# Fitting a nanobody to a DUF2795 domain-containing protein

The site on this DUF2795 domain-containing protein posed a mixed chemical problem. A binder had to satisfy the backbone hydrogen bonds of an exposed strand, cover hydrophobic side chains on nearby helices and loops, and accommodate the charges around them. All structures and binding outcomes here were computed, not measured.

Target: MGVRPPSSGDDDDPESVEFGIAAVDAHLRTADLSFPATKDDVAAELGHERIPYDVHGNDVALGEMLDEVQAREFRSRQQLLNELHQPFEEYRQEHSGGMFQQVRSMLPF

Starting nanobody: EVQLVESGGRLVRTGGSLRLSCAASGRTSSIDFIGWFRQAPGKEREVVAAIEWRGGTIWHADFVKGRFTISRDNAKNTVYLQMNSLKPEDTAVYYCAAFVANDEIQRGTIYWGQGTQVTVSS

Numbering is sequential along each chain, with no antibody scheme applied. Residues belong to the binder unless marked as the target's. Each candidate was built on and compared with the parent, meaning the best design up to that point.

## 1. F33I

With F33I engineered in, the nanobody was predicted to be a far looser partner. In CDR1, F33 had rested against target V55, H56, F100 and M106. The variant could not be placed reliably, suggesting that a smaller, branched side chain failed to span the ring's patch.

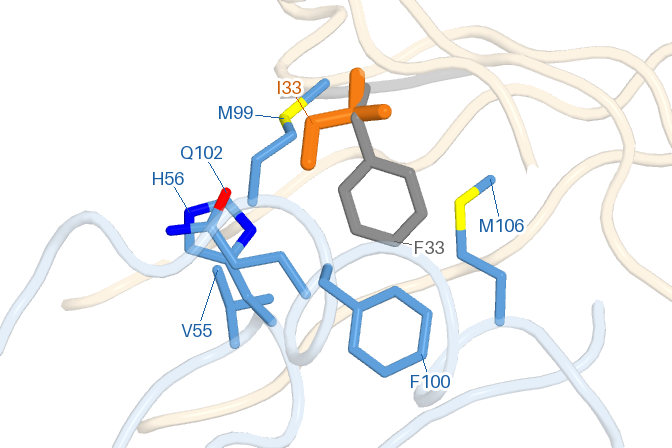
F33I, with the old side chain gray, the new one orange, and target residues including V55, H56, F100 and M106 blue. Throughout, dashed lines are the polar contacts of just the one model drawn; the text goes by what most predictions agree on, which may be fewer bonds.

## 2. E52W

E52W gave what was likely a much poorer binder than the parent. E52, in CDR2, had touched and hydrogen-bonded to target H56. Tryptophan removed the carboxylate and added bulk, but with no dependable complex the two effects could not be separated.

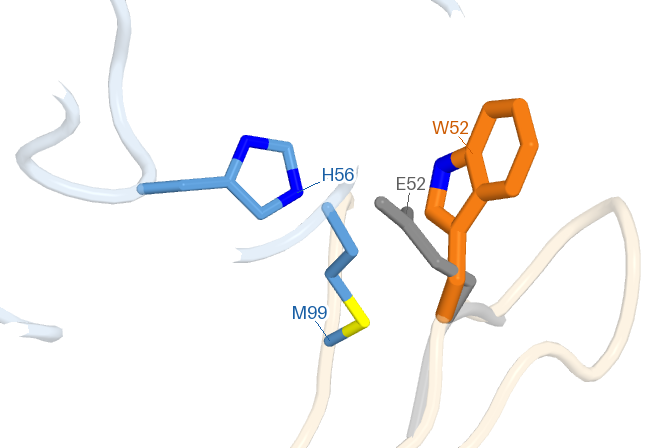
E52W laid onto the parent's pose, beside target H56 and M99.

## 3. Q106G and G108V

The predicted effect of Q106G with G108V on affinity was beneficial, and this candidate became the parent. Both CDR3 positions kept their backbone hydrogen bonds, 106 to target F19 and 108 to target V17. G106 gave up glutamine's packing against target F19 and G20 and its bond to the target I21 backbone, while V108 gained contact with target F19, V103 and M106.

The pose shifted, moving F33 from target V55 and H56 toward target V103, R104 and L107. Valine's hydrophobic burial plausibly outweighed the loss of glutamine.

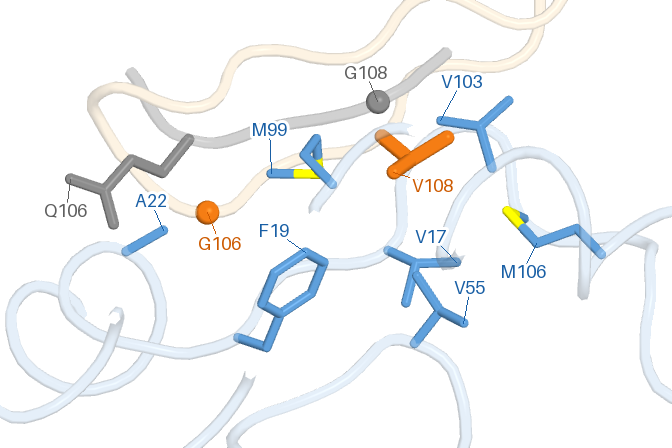
G108V and Q106G near target V17, F19, V103 and M106.

## 4. T57S and I105T

Given T57S and I105T, the target was expected to find the binder a looser partner. Neither residue at CDR2 position 57 made a lasting contact, and CDR3 position 105 kept its backbone bond to target A22. The contacts did not explain the decline.

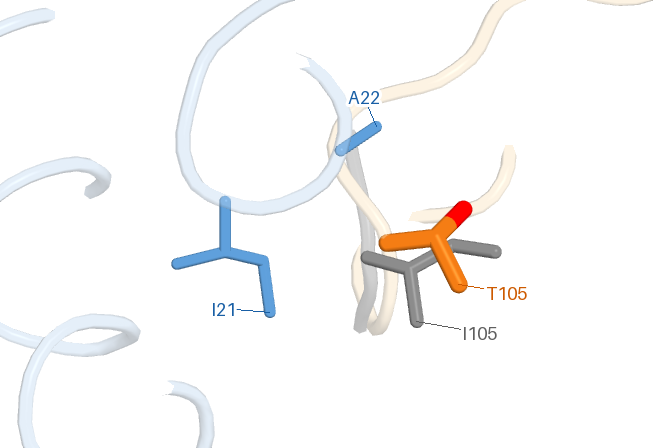
I105T beside target I21 and A22.

## 5. A101M

A101M likely made a poorer binder. In CDR3, alanine had sat against target M99, whereas methionine only grazed target Q102. The binder moved, bringing T57 onto target F100 but pulling V108 off target V103, so the longer side chain probably lacked room.

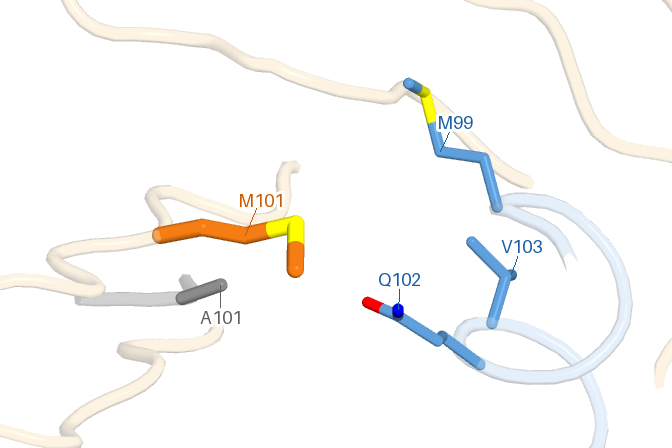
A101M near target M99, Q102 and V103.

## 6. W59Y and G106L

The modelled effect of W59Y with G106L was detrimental. In CDR2, W59 had contacted target F109, while Y59 met target F100. L106 kept the backbone bond and added packing against target F19 and A22, but in the altered pose F33 left target V103, R104 and L107. Either substitution could have driven that move.

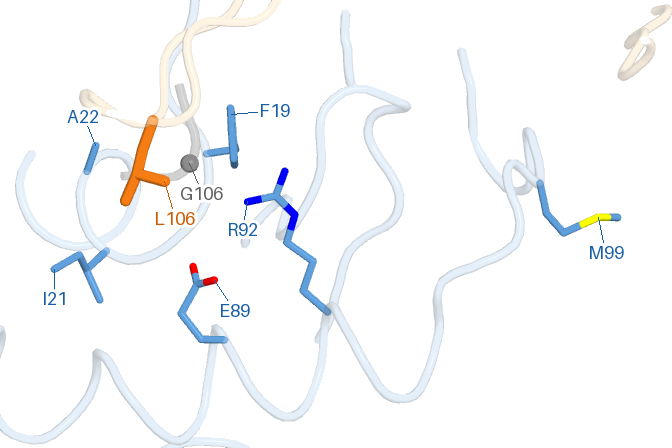
G106L near target F19, I21 and A22.

## 7. V108F

Carrying V108F, the nanobody was predicted to hold the target far more loosely. Valine had fitted among target F19, V103 and M106 while its backbone paired with target V17. Phenylalanine yielded no trustworthy arrangement, consistent with a space too small for a ring.

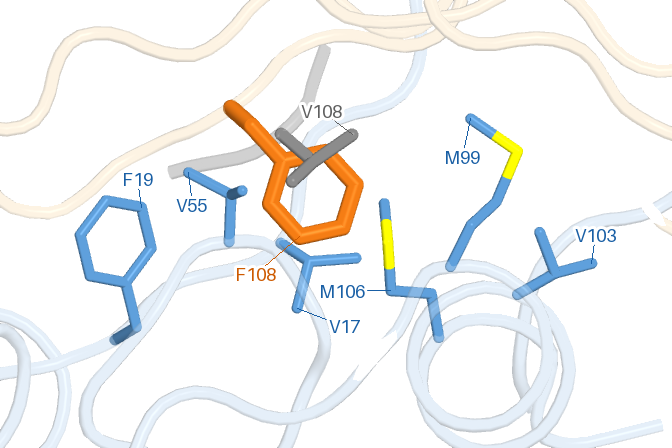
V108F among target V17, F19, V103 and M106.

## 8. I58T and I105V

I58T with I105V likely made a better binder, and both were carried forward. CDR2 position 58 had no consistent target contact before or after. V105 retained the backbone bond to target A22 and now also nestled against target I21 and A22. The smaller hydrophobe may have seated better, although an indirect contribution from T58 remained possible.

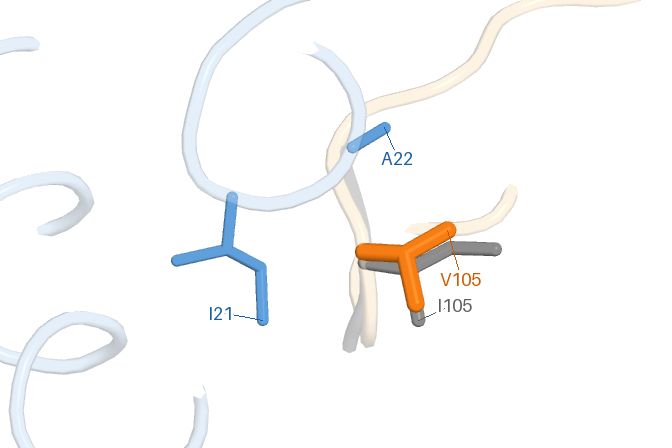
I105V beside target I21 and A22.

## 9. E52I and V105L

For E52I with V105L, the computed effect on affinity was strongly detrimental. In the parent, E52 lay against target F100 and V105 against target I21 and A22. No reliable complex emerged, so the cause could have been the lost charge, leucine's different shape, or both.

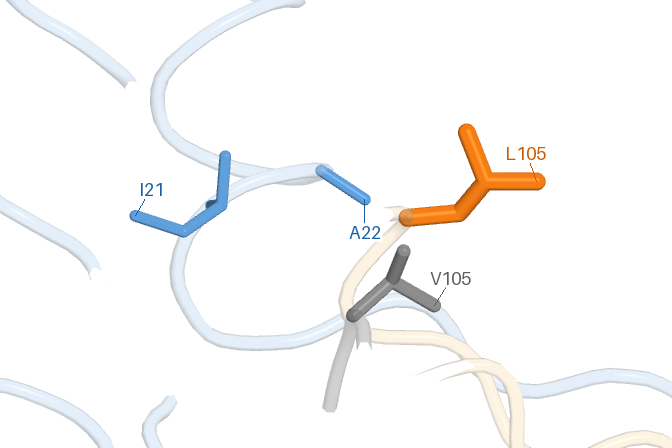
V105L beside target I21 and A22.

## 10. D32R and F99L

With D32R and F99L, the binder was modelled as a looser partner. CDR1 position 32 touched target V103 with either charge. In CDR3, L99 kept target V103 and M106 but lost the ring's contact with target L107. That reduced coverage may have mattered more than a new hydrogen bond from T109 to target S16, though the charge reversal could also have contributed.

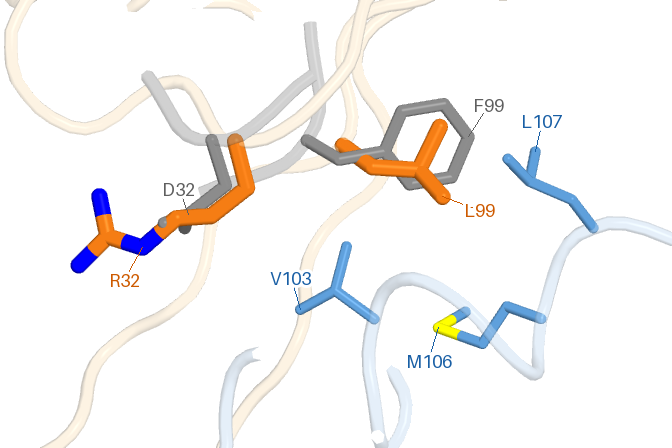
F99L and D32R near target V103, M106 and L107.

## 11. D103L and G106Y

D103L with G106Y was likely poorer than the parent. In CDR3, D103 had touched target M99 and bonded through its backbone to target H85, whereas leucine leaned on target F19. Y106 added packing and hydrogen bonds to target H85 and E89. However, the binder shifted and F33 lost target V103, R104 and L107, perhaps outweighing those gains.

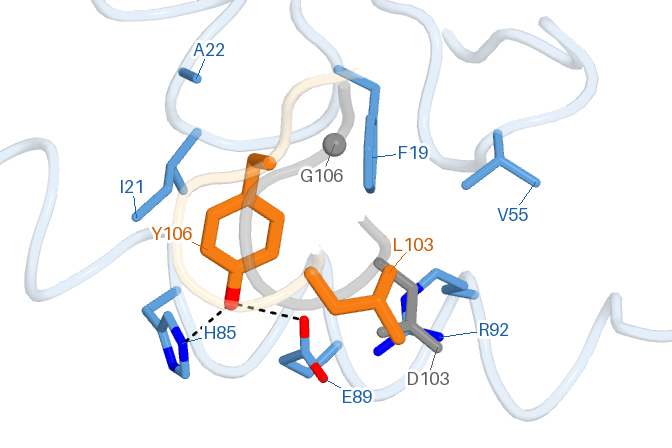
G106Y and D103L near target F19, I21, H85 and E89.

## 12. F33Y and D103L

The expected effect of F33Y with D103L was unfavorable. Y33 kept target V103 and R104 but exchanged target F100 and L107 for target M106. L103 again traded aspartate's contacts for target F19. The pose changed, and V47 and A50 came away from target P108 and F109, respectively. Neither substitution could be blamed alone.

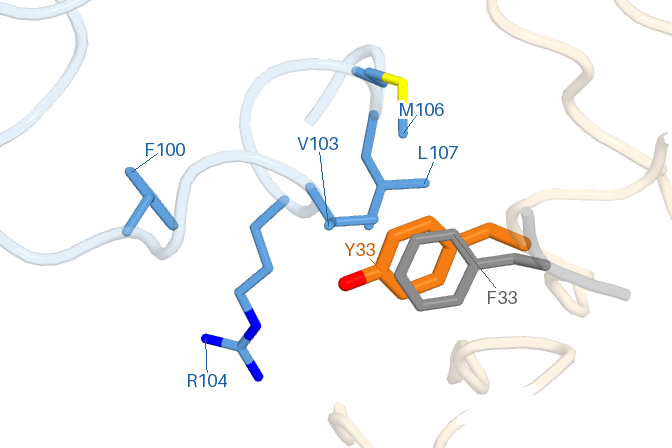
F33Y among target F100, V103, R104, M106 and L107.

## 13. E104S and G106F

Once E104S and G106F were introduced, the predicted grip was far looser. F106 spread across target F19 through I21 and target H85, F88 and E89. Yet CDR3 positions 103 and 104 lost their backbone bonds to target H85, and V105 lost its bond to target A22. The ring may have pried the neighboring backbone away.

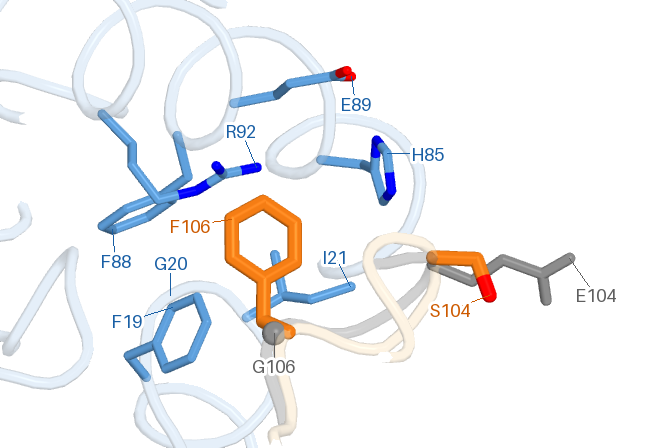
G106F and E104S near target F19, I21, H85, F88 and E89.

## 14. G106Q

G106Q likely made a better binder, and this return to the starting residue became the parent. Glutamine kept glycine's backbone bond to target F19, lay against target F19, G20, I21 and H85, and hydrogen-bonded to the backbones of the last two. Its slim stem and polar tip apparently suited this spot. Elsewhere, T57 reached target F109 and W59 bonded to the target P108 backbone, although V105 packed less closely.

In hindsight, this pointed to G108V as the helpful half of candidate 3.

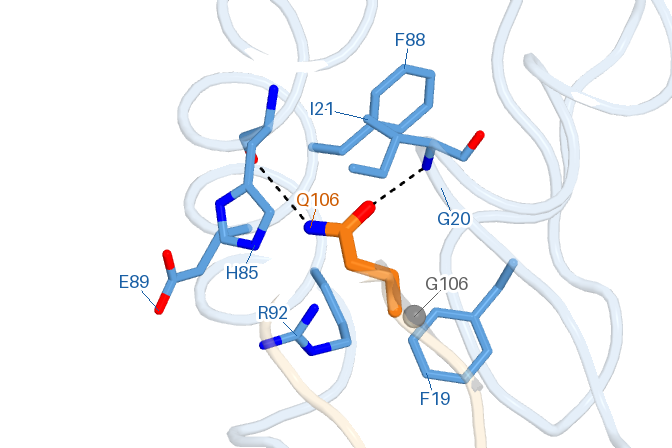
G106Q near target F19, G20, I21 and H85.

## 15. E104L and V108L

The predicted effect of E104L with V108L was severely detrimental. L104 lost the backbone bond to target H85 and only brushed the surface. L108 still paired with target V17 and touched target M106, but swapped target F19 and V103 for target V55. This fitted a size limit at 108, without clearing E104L.

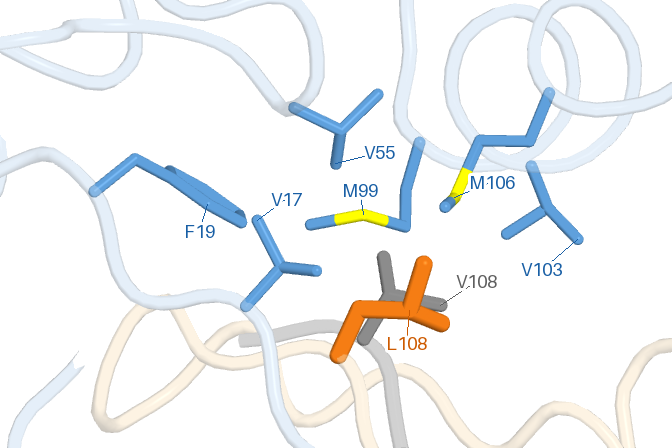
V108L among target V17, F19, V55, V103 and M106.

## 16. A50L and D103L

With A50L and D103L built in, the target was expected to find a much looser partner. In CDR2, A50 had met target L107 and F109, while leucine met target F100 and V103 in a shifted pose. L103 escaped the like charge of target E89 but forfeited a salt bridge to target R92 and the backbone bond to target H85. Crowding and lost polar anchoring were both plausible causes.

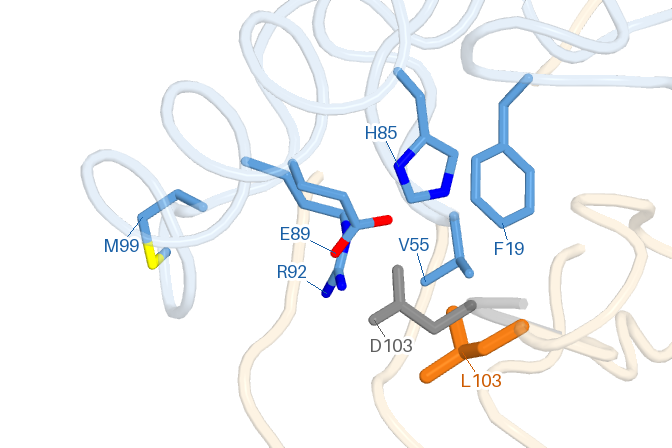
D103L near target F19, H85, E89 and R92.

## 17. F99H and V105I

F99H with V105I likely made a far poorer binder. F99 had been surrounded by target M1, V103, M106 and L107, while V105 by then made only glancing contacts. The variant had no convincing pose. A polar histidine in that greasy cluster seemed the likelier problem, but it was not tested alone.

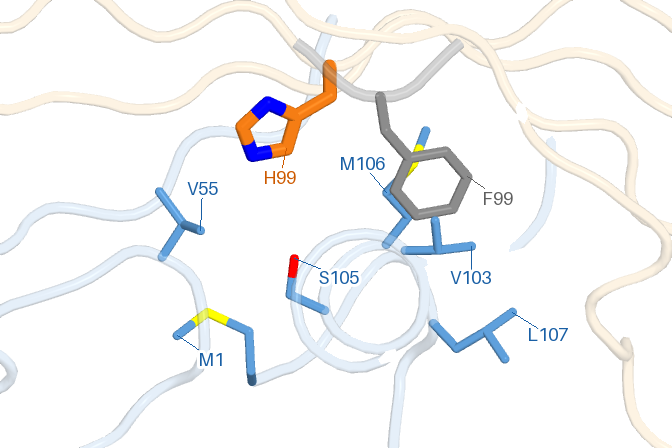
F99H among target M1, V103, M106 and L107.

## The best design and what the predictions favored

Candidate 14 ranked highest and was predicted to bind far better than the start, from which it differed by I58T, I105V and G108V.

Final nanobody: EVQLVESGGRLVRTGGSLRLSCAASGRTSSIDFIGWFRQAPGKEREVVAAIEWRGGTTWHADFVKGRFTISRDNAKNTVYLQMNSLKPEDTAVYYCAAFVANDEVQRVTIYWGQGTQVTVSS

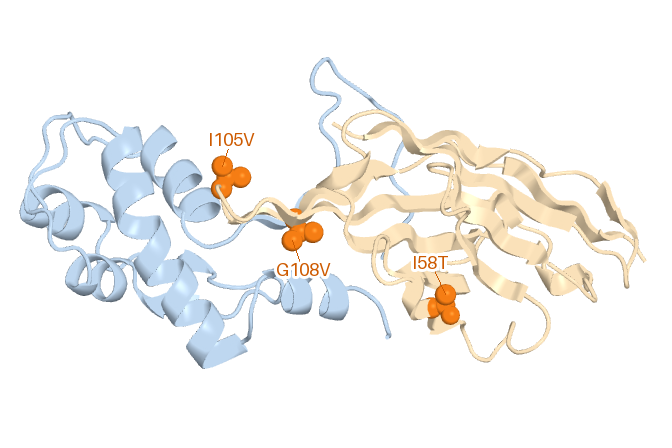
The final complex, with the target pale blue, the binder pale orange and side chains that differ from the start as orange spheres.

The predictions favored a CDR3 whose backbone paired with target F19, V17 and E15 through positions 106, 108 and 110, with R107 forming a salt bridge to target E18. Along that stretch, the preferred side chains were a hydrogen-bonding glutamine at 106 and a compact valine at 108. Phenylalanines at 33 and 99 covered the hydrophobic patch around target V103 and L107, with glutamate retained at 52 and a small alanine at 101. Support for F99, A50, D103, E104 and V105 came only from paired substitutions and was less certain.

The models argued against extra bulk at 52, 101 and 108, and against losing the ring at 33. Every candidate with leucine at 103, or leucine or an aromatic at 106, also fell behind. Added contact tended not to pay when it displaced F33 or broke CDR3's backbone hydrogen bonds.